Scientist: The target is a lysozyme from Pseudomonadota: MGVGHTGSDVRKGQTITREQSQALLSADLARFEGAVNRLGGKMTQGQFDALVSFAFNLGIGALAKSTLLKKHQAGDYAGAAKEFARWNKAGGKVLAGLVKRRAAEAALYQA

The starting binder is an antibody Fv: VH: QITLKESGPTLVKPTQTLTLTCTFSGFSLDDVSIHVSWIRQPPGKALEWLALIYYDVSTQNNPSLKSRLTVTKDTSKNQVVLTMTNMDPVDTATYYCARDDANVGFDYWGQGTLVTVSS VL: DIQMTQSPSSLSTSVGDRVTITCRASQGIYTLLAWYQQKPGKAPKLLIYEASTLQSGVASRFSGSGSGTDFTFTISSLQPEDVATYFCQQALFDPLTFGQGTKLEIK

Here is the predicted structure of the unmutated complex.
């Protein structure tokens, strides 16, 4: 089973090896990091890590079309930090886990 | 049901300002992931994205047209308004408004309105 | 700006045939690509997003694949109602850009 990666026929009655799982996770992370570098330009380490965490959880598309990213690109970092908290729903419902994750990401962004 | 509809003039003279209204229903622009975009299509040509408006009324315009475009919204009427200055015959196109879901794409479109710019 | 190049520009084939349309992005866009169908006089209709995810209510004969710069749209068995123009669109960078389209006809 690959962490954070959608499955293929490999998952039909088979477990993937730990090595395969780590490779899939590493490839996913590199993809999100690459996208954040292209979208976010020059950033602090905290900003980068927060945006990667956001994109990993919500998707590159959600980041790319967010007011969060728009404010970040305009240099409005305080405004961008406040935007994290608005992304706290799954299936139309506010989830406590997402509220906590967004708050941690906002704090990291401002670090 | 989600719907969008464009309204405004269908004939405009060169140099005039075009104002189009998108009236929508079935969704809110208060959702952080939902936007309205304006897209146009010259006859027989590709679609061209013009602009979008975010939940917080900030906008993003196509850089090639940025100084000509203004997008605003009227939340009391569920309307998004496109204003485009200094119209030219090359701006003749069908103009669409579309719901822009950040996680999906342009998932609902208005029927479009043909705007002809002729001298 | 990211240019989107579709191939072929037009295609004429028979009912029941497999149809393949390609789209190339001038820069890597990961999987942030959508496919639209447009019939004459109508607005575009979203078929596929995120390169391969089928939009709700869209027939299963439509599919998409690819990542990075090279993307493929497939109709597994062409139906008469599939006569339309098909467009790809990149969703990574503003300005959002569309391919010039592929006009699909039945011979």
């Amino acid at each position: 089973m690959g962490v954070g990666h959608t499955g293929s026929d490999v998952r039909k009655g088979q477990t993937i090896t730990r090595e395969q799982s780590q490779a899939l996770l590493s490839a996913d992370l590199a993809r999100f990091e690459g996208a954040v570098n292209r979208l976010g330009g020059k950033m602090t380490q905290g900003q980068f890590d927060a945006l990667v965490s956001f994109a990993f959880n919500l998707g590159i598309g959600a980041l790319a079309k967010s007011t969060l990213l728009k404010k970040h690109q305009a240099g409005d970092y305080a405004g961008a930090a406040k935007e994290f908290a608005r992304w706290n729903k799954a299936g139309g419902k506010v989830l406590a886990g997402l509220v906590k994750r967004r708050a941690a990401e906002a704090a990291l962004y401002q670090a | 049901q989600i719907t969008l509809k464009e309204s405004g003039p269908t004939l405009v003279k060169p140099t005039q300002t075009l104002t189009l209204t998108c009236t929508f229903s079935g969704f809110s622009l208060d959702d952080v992931s939902i936007h309205v975009s304006w897209i146009r299509q010259p006859p027989g040509k590709a679609l061209e994205w013009l602009a979008l408006i975010y939940y917080d009324v900030s906008t993003q315009n196509n850089p090639s047209l940025k100084s000509r475009l203004t997008v605003t919204k009227d939340t009391s009427k569920n309307q998004v308004v496109l204003t485009m200055t200094n119209m030219d015959p090359v701006d003749t196109a069908t103009y669409y408004c579309a719901r822009d879901d950040a996680n999906v794409g342009f998932d609902y479109w208005g029927q479009g309105t043909l705007v002809t710019v002729s001298s | 700006d990211i240019q989107m190049t579709q191939s072929p520009s037009s295609l004429s084939t028979s009912v029941g045939d497999r149809v393949t349309i390609t789209c190339r992005a001038s820069q890597g866009i990961y999987t942030l690509l959508a496919w639209y169908q447009q019939k004459p006089g109508k607005a575009p209709k979203l078929l596929i997003y995120e390169a391969s995810t089928l939009q709700s209510g869209v027939a299963s004969r439509f599919s998409g694949s690819g990542s990075g710069t090279d993307f493929t749209f497939t109709i597994s068995s062409l139906q008469p109602e599939d006569v339309a123009t098909y467009f790809c669109q990149q969703a990574l960078f503003d300005p959002l850009t569309f391919g010039q389209g592929t006009k699909l006809e039945i011979k």

Where do they meet?

Colleague: The heavy chain covers the target from Lys65 to Lys71, along with Glu83, Arg86 and Trp87. The light chain meets the helix carrying Arg38 and Leu39, plus Ile60 and Gly61. Numbering is sequential along each chain, and residues without a chain label are the target's. All structures and binding outcomes here come from a prediction model, not from measurement.

Scientist: What does light-chain Phe93 to Arg do?

Colleague: The phenylalanine rests against Arg38 and Leu39. With arginine, predicted binding is greatly reduced, and the antibody cannot be placed reliably. A positive charge probably suits neither Arg38 nor the nonpolar Leu39.

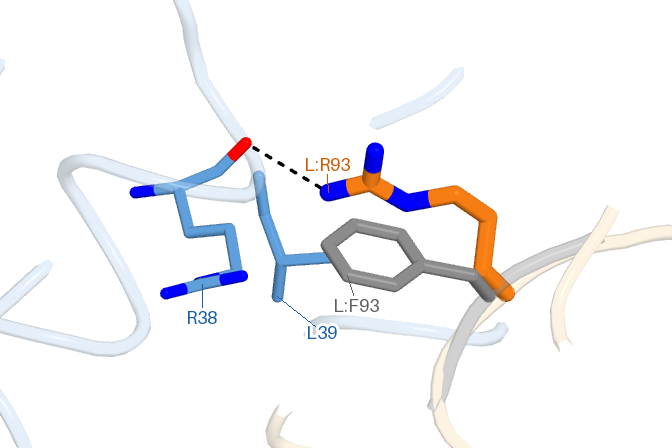
Light-chain Phe93 to Arg beside Arg38 and Leu39, with the old side chain gray, the new one orange and target residues blue. In every panel, a dashed line is a polar contact in that particular model; the discussion ignores those that don't recur across predictions.

Scientist: And heavy-chain Asp100 to Asn with light-chain Leu32 to Glu?

Colleague: The aspartate forms a salt bridge with Lys65, and the leucine touches Ile60 and Gly61. The modelled interaction gets weaker. The glutamate keeps Ile60 and hydrogen-bonds to the Gly61 backbone, and the heavy-chain Ala102 backbone bonds to Lys65, but the neutral asparagine only grazes that lysine. Losing the charge pair may outweigh those gains.

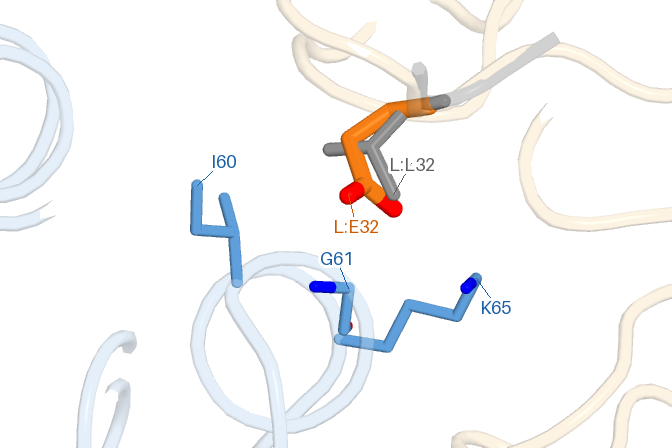
Light-chain Leu32 to Glu, with Ile60, Gly61 and Lys65.

Scientist: What about heavy-chain Tyr54 to Pro and Asp100 to Gly?

Colleague: The tyrosine lies against Thr67 and Lys70, while the aspartate pairs with Lys65. Predicted affinity is far lower, with no trustworthy arrangement to inspect. Removing both ring and charge could explain it, as could altered loop shapes.

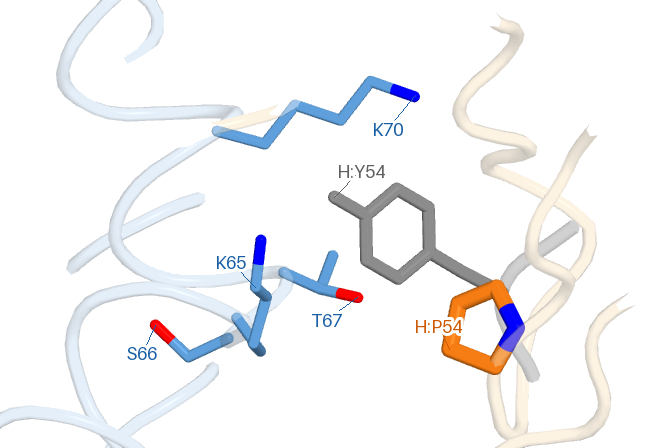
Heavy-chain Tyr54 to Pro, with Lys65, Ser66, Thr67 and Lys70.

Scientist: Heavy-chain Ser33 to Phe with light-chain Gly28 to Gln?

Colleague: The serine touches Trp87, and the glycine backbone hydrogen-bonds to Arg38. Predicted binding falls sharply, leaving the new contacts uncertain. Either position may need a small residue.

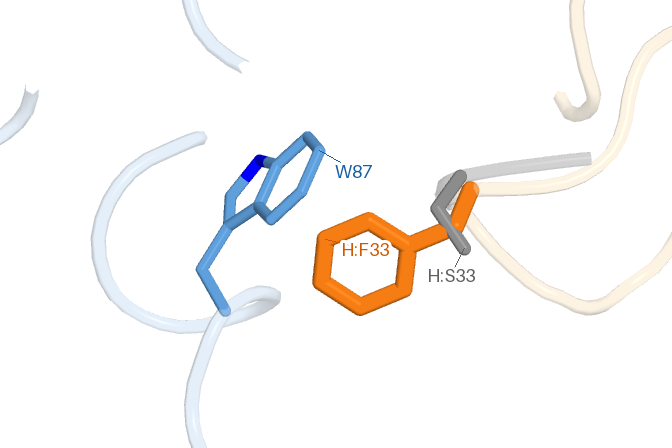
Heavy-chain Ser33 to Phe near Trp87, overlaid on the earlier pose.

Scientist: Suppose we change heavy-chain Tyr54 to Leu and Tyr55 to Trp.

Colleague: The first tyrosine contacts Thr67 and Lys70; the second touches Thr67 and hydrogen-bonds to Glu83 and Arg86. The modelled interaction gets much weaker, and its geometry is unclear. Leucine lacks the flat ring and tryptophan the hydroxyl, and either loss could matter.

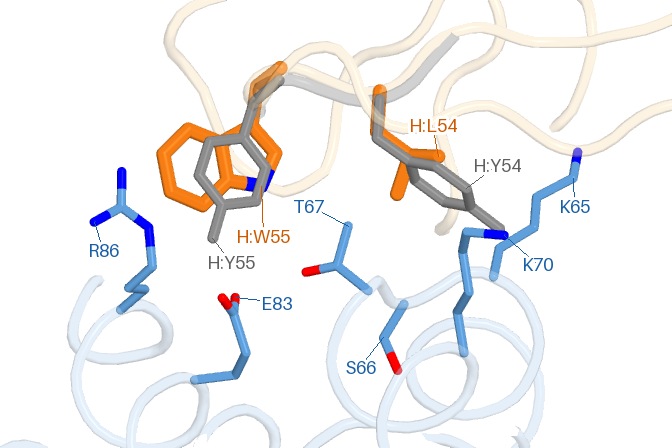
Heavy-chain Tyr54 to Leu and Tyr55 to Trp, overlaid on the earlier pose, with Lys65, Ser66, Thr67, Lys70, Glu83 and Arg86.

Scientist: How does heavy-chain Asp56 to His fare?

Colleague: The aspartate makes a salt bridge with Lys71, though it also sits near the like-charged Glu83. Predicted affinity is much lower. No dependable structure emerges, but a bulkier, mostly neutral ring may be a poor substitute for a short acid here.

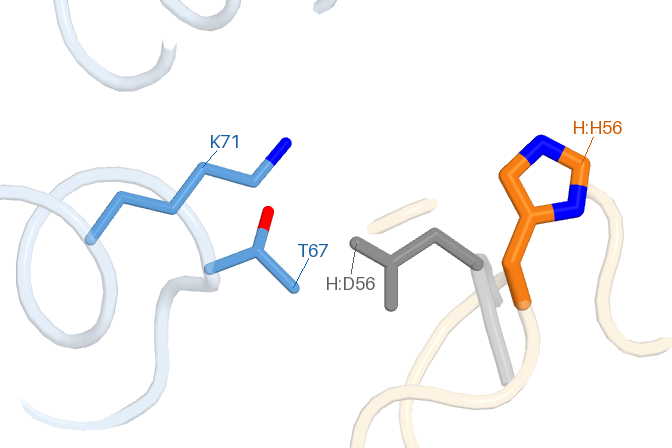
Heavy-chain Asp56 to His near Thr67 and Lys71, overlaid on the earlier pose.

Scientist: And heavy-chain Tyr55 to Phe with Ala102 to Gly?

Colleague: The tyrosine bonds to Glu83 and Arg86, and the alanine brushes Gly61, Ala62 and Lys65. Predicted binding is greatly reduced, without a clear placement. The missing hydroxyl is a plausible cause, though glycine might also loosen its loop.

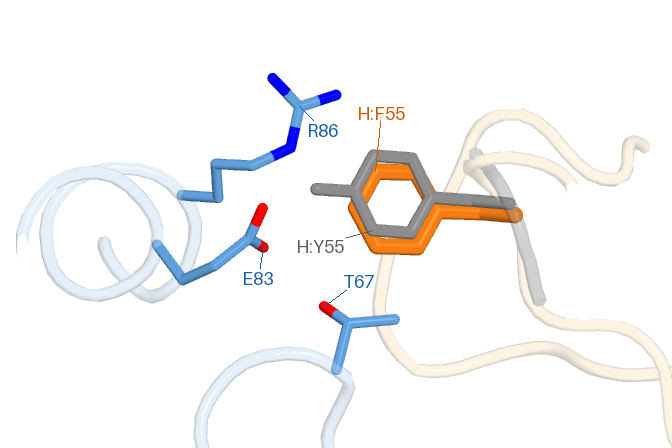
Heavy-chain Tyr55 to Phe near Thr67, Glu83 and Arg86, overlaid on the earlier pose.

Scientist: What about heavy-chain Val32 to Pro?

Colleague: The valine lies against Arg86 and Trp87. Predicted binding is improved over the start, making this the best design so far, on which we now build. Proline keeps only the Trp87 contact, so contacts don't explain the gain; it may steady the loop.

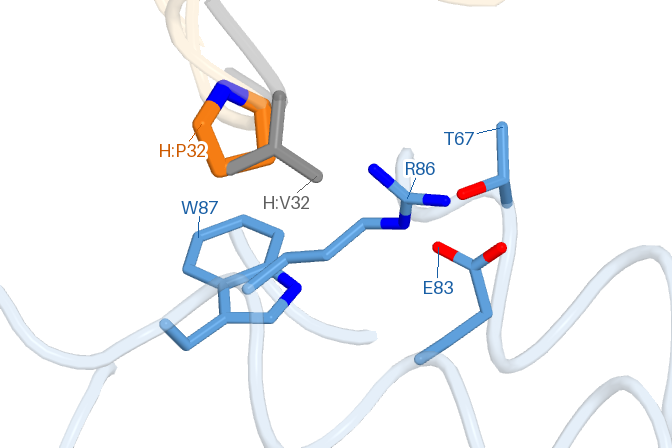
Heavy-chain Val32 to Pro, with Thr67, Glu83, Arg86 and Trp87.

Scientist: Then heavy-chain Pro32 to His with light-chain Leu96 to Asp?

Colleague: The proline touches Trp87 and the leucine Lys65. The modelled interaction gets far weaker. Histidine reaches Arg86 and Trp87, and aspartate forms a salt bridge with Lys65. However, heavy-chain His35 loses its packing with Lys65, heavy-chain Gln60 its bond to Lys70, and light-chain Tyr30 its packing with Arg38, suggesting a poorer overall fit.

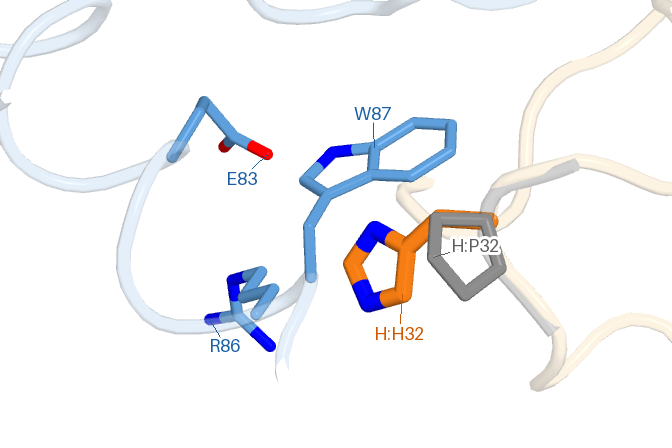
Heavy-chain Pro32 to His, with Glu83, Arg86 and Trp87.

Scientist: Heavy-chain Ser58 to Glu?

Colleague: The serine only skims Thr67 and Lys70. Predicted affinity is far lower. Glutamate settles against Lys70, which loses its hydrogen bond to heavy-chain Gln60. Crowding is possible, but the contacts hardly explain so large a drop.

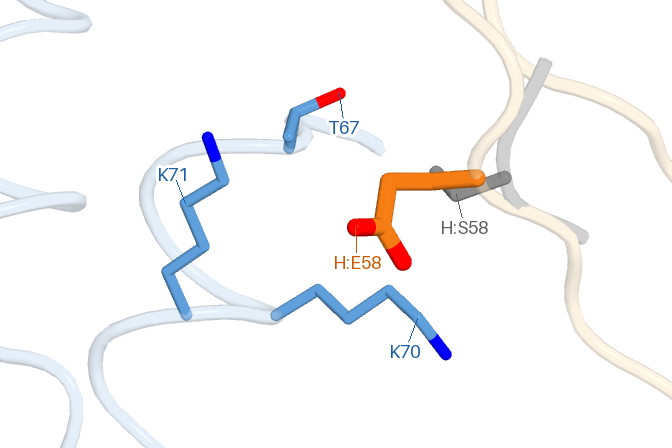
Heavy-chain Ser58 to Glu, with Thr67, Lys70 and Lys71.

Scientist: How about heavy-chain Ser33 to Leu and Asp56 to Ser?

Colleague: The serine touches Trp87; the aspartate, in this design, merely sits near Glu83. Predicted binding drops steeply, and the complex has no reliable geometry. Bulk beside Trp87 or loss of the acid may outweigh any relief of repulsion.

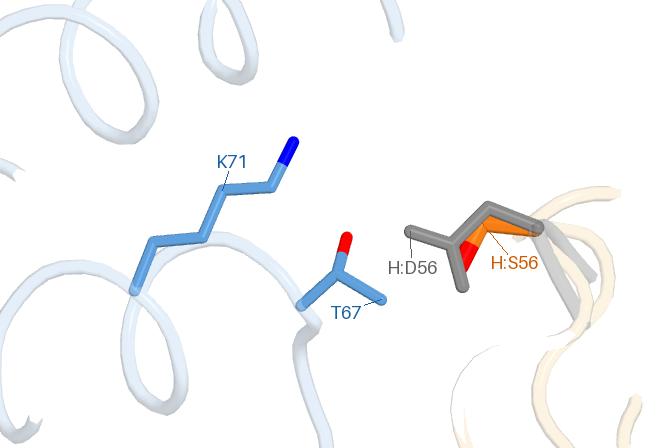
Heavy-chain Asp56 to Ser near Thr67 and Lys71, overlaid on the earlier pose.

Scientist: And heavy-chain Val57 to Gly with light-chain Leu96 to Val?

Colleague: The heavy-chain valine has no lasting target contact, and the leucine rests against Lys65. Predicted affinity is higher, so both substitutions join the best design so far. Glycine makes no lasting contact either, and the new valine scarcely reaches Lys65. Loop freedom or extra room might help, but the contacts give no clear reason.

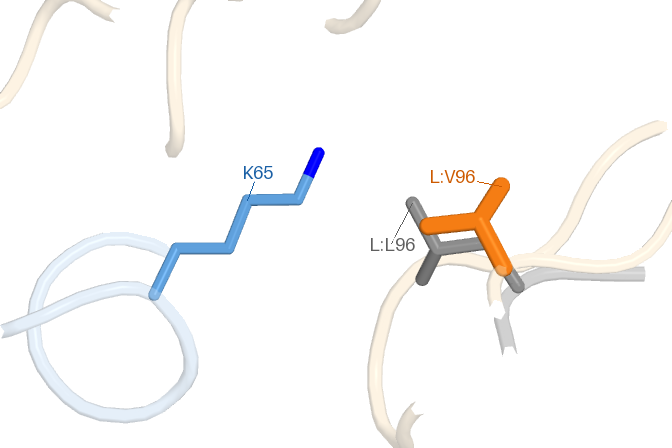
Light-chain Leu96 to Val beside Lys65.

Scientist: Heavy-chain Ala102 to Ser with light-chain Glu50 to Ala?

Colleague: The alanine brushes Gly61, Ala62 and Lys65, and the glutamate grazes Arg31. Predicted binding is essentially unchanged, so neither is kept. Serine makes the same faint contacts, while the Arg31 contact goes, as does one between heavy-chain Tyr54 and Ser66. These seem to contribute little.

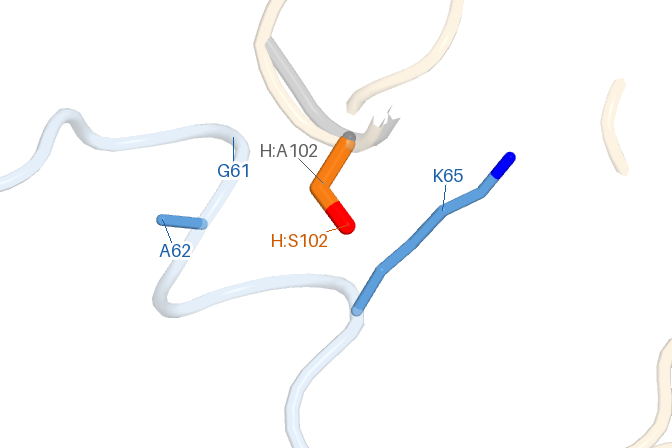
Heavy-chain Ala102 to Ser, with Gly61, Ala62 and Lys65.

Scientist: What happens with light-chain Leu32 to Gln and Asp94 to Phe?

Colleague: The leucine touches Ile60, and the aspartate has no consistent target partner. The modelled interaction gets stronger, and both substitutions carry forward. Glutamine keeps Ile60, phenylalanine lies against Lys65, and light-chain Tyr30 gains Gly34. Heavy-chain Asp56 is no longer close to Glu83, while heavy-chain Thr59 and Gln60 lose their bonds to Lys70. The ring may help by covering the lysine's hydrocarbon stem, though neither substitution is tested alone.

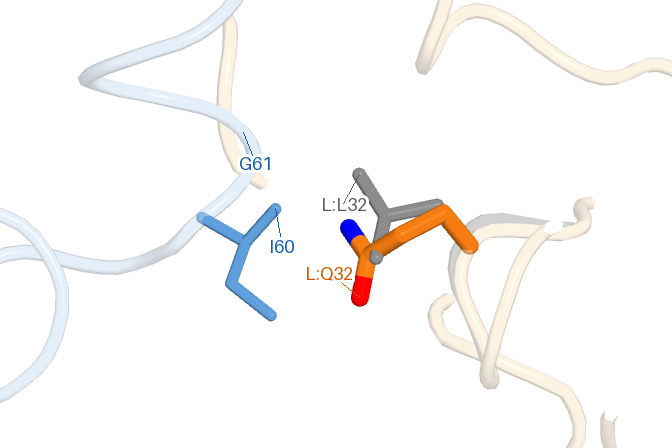
Light-chain Leu32 to Gln, with Ile60 and Gly61.

Scientist: And light-chain Leu92 to Asn?

Colleague: The leucine contacts Leu39. Predicted affinity is about the same, and leucine stays. Asparagine touches Ala64 instead, and light-chain Tyr30 loses its packing with Arg38, perhaps a roughly even trade.

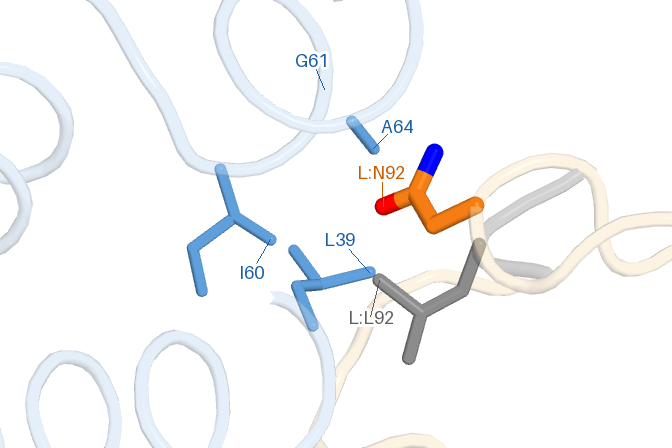
Light-chain Leu92 to Asn, with Leu39, Ile60, Gly61 and Ala64.

Scientist: What about heavy-chain Gln60 to Trp and Ala102 to Ile?

Colleague: The glutamine now only skims Lys70, and the alanine sits against Lys65. Predicted binding is reduced. Tryptophan finds no stable partner, while isoleucine reaches Ala62, Lys65 and Trp87. Heavy-chain Tyr55 and Asp56 regain bonds to Arg86 and Lys71, but that aspartate nears Glu83 again, heavy-chain Leu52 leaves Lys65, and heavy-chain Asn103 loses its bond to the Leu58 backbone. Added bulk may displace neighbours.

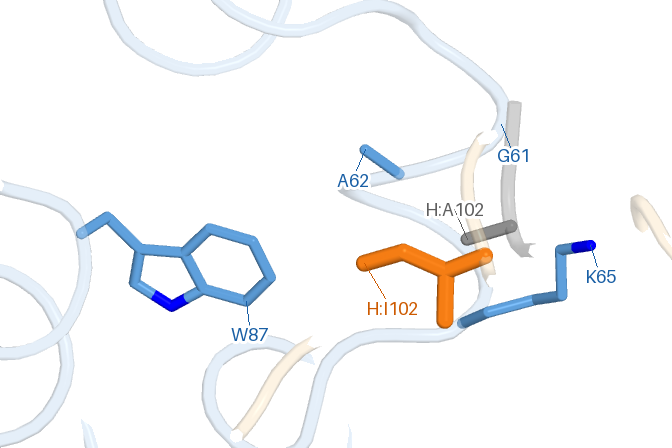
Heavy-chain Ala102 to Ile, with Gly61, Ala62, Lys65 and Trp87.

Scientist: Heavy-chain Ala102 to Gln and Asn103 to Leu?

Colleague: The alanine touches Lys65, and the asparagine hydrogen-bonds to the backbone of Leu58, Gly61 and Ala62. The modelled interaction gets much weaker. Glutamine contacts Lys65 and Trp87 and bonds to the Ser66 backbone, but leucine merely rests on Ala62. Losing the asparagine's bonds probably hurts, as may the lost packing of heavy-chain Leu52 and Asp100 against Lys65.

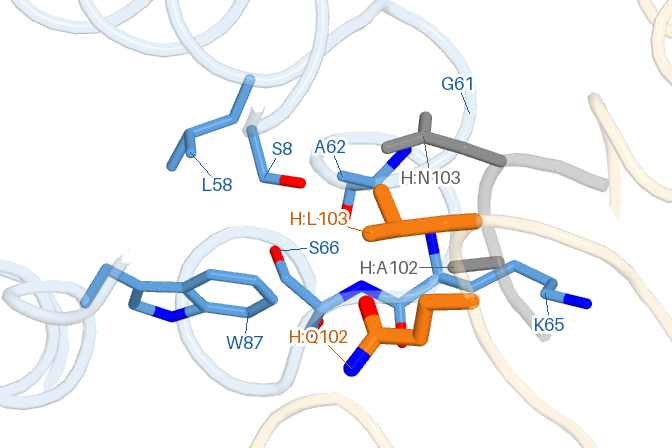
Heavy-chain Ala102 to Gln and Asn103 to Leu, with the target's Ser8, Leu58, Gly61, Ala62, Lys65, Ser66 and Trp87.

Scientist: And heavy-chain Gln60 to Arg with light-chain Phe93 to Leu?

Colleague: The glutamine grazes Lys70, and the phenylalanine covers Arg38 and Leu39. Predicted binding is about level, so neither is adopted. Arginine lies along Lys70 and hydrogen-bonds to Gln73, while leucine only brushes Arg38 and Leu39. A gain may offset a loss, or both may be minor.

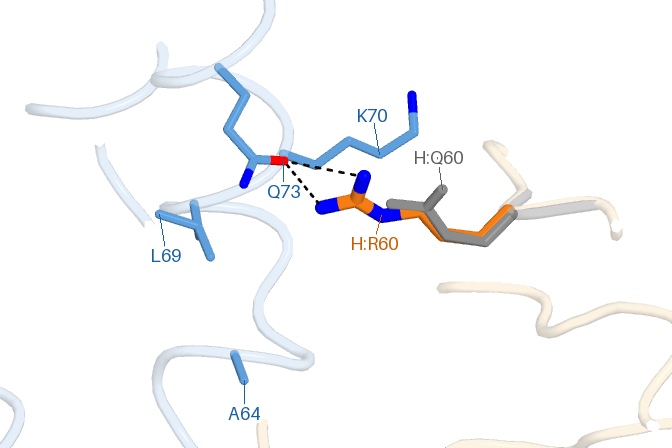
Heavy-chain Gln60 to Arg, with Ala64, Leu69, Lys70 and Gln73.

Scientist: Which design is best overall?

Colleague: The one combining heavy-chain Val32 to Pro and Val57 to Gly with light-chain Leu32 to Gln, Asp94 to Phe and Leu96 to Val. Its predicted affinity is far higher than the start's, and its interface is modelled with confidence: VH: QITLKESGPTLVKPTQTLTLTCTFSGFSLDDPSIHVSWIRQPPGKALEWLALIYYDGSTQNNPSLKSRLTVTKDTSKNQVVLTMTNMDPVDTATYYCARDDANVGFDYWGQGTLVTVSS VL: DIQMTQSPSSLSTSVGDRVTITCRASQGIYTQLAWYQQKPGKAPKLLIYEASTLQSGVASRFSGSGSGTDFTFTISSLQPEDVATYFCQQALFFPVTFGQGTKLEIK

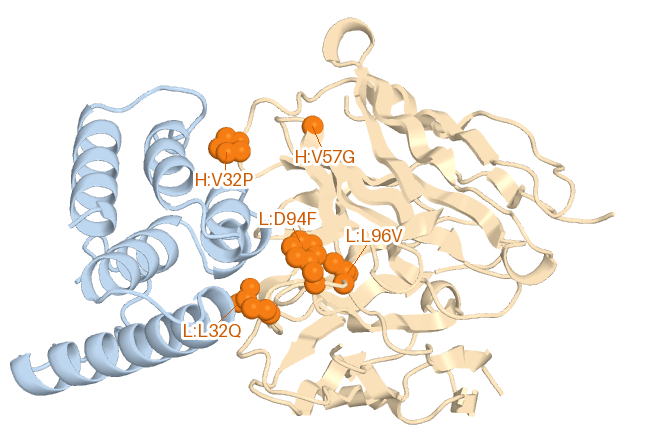
The final complex, with the target pale blue, the binder pale orange and side chains differing from the start as orange spheres.

Scientist: So what does this target want from a binder?

Colleague: The predictions favor surrounding Lys65 with an acid at heavy-chain 100 and nonpolar groups such as heavy-chain Leu52 and light-chain Phe94, while heavy-chain His35 bonds to its backbone. Nearby, they favor a small residue at heavy-chain 102 and a hydrogen-bonding amide at heavy-chain 103. Toward Thr67, Glu83 and Trp87, they prefer heavy-chain Pro32, a small Ser33, aromatic Tyr54 and Tyr55, and acidic Asp56. Along the Arg38 helix, the best design retains light-chain Gly28, Tyr30 and a nonpolar residue at 93.

They argue most directly against arginine at light-chain 93, histidine at heavy-chain 56 and glutamate at heavy-chain 58. Bulk at heavy-chain 33 or 102 also looks unfavorable, though that, like most of these preferences, rests on paired substitutions. An added salt bridge or hydrogen bond need not improve predicted binding when neighbouring contacts are lost.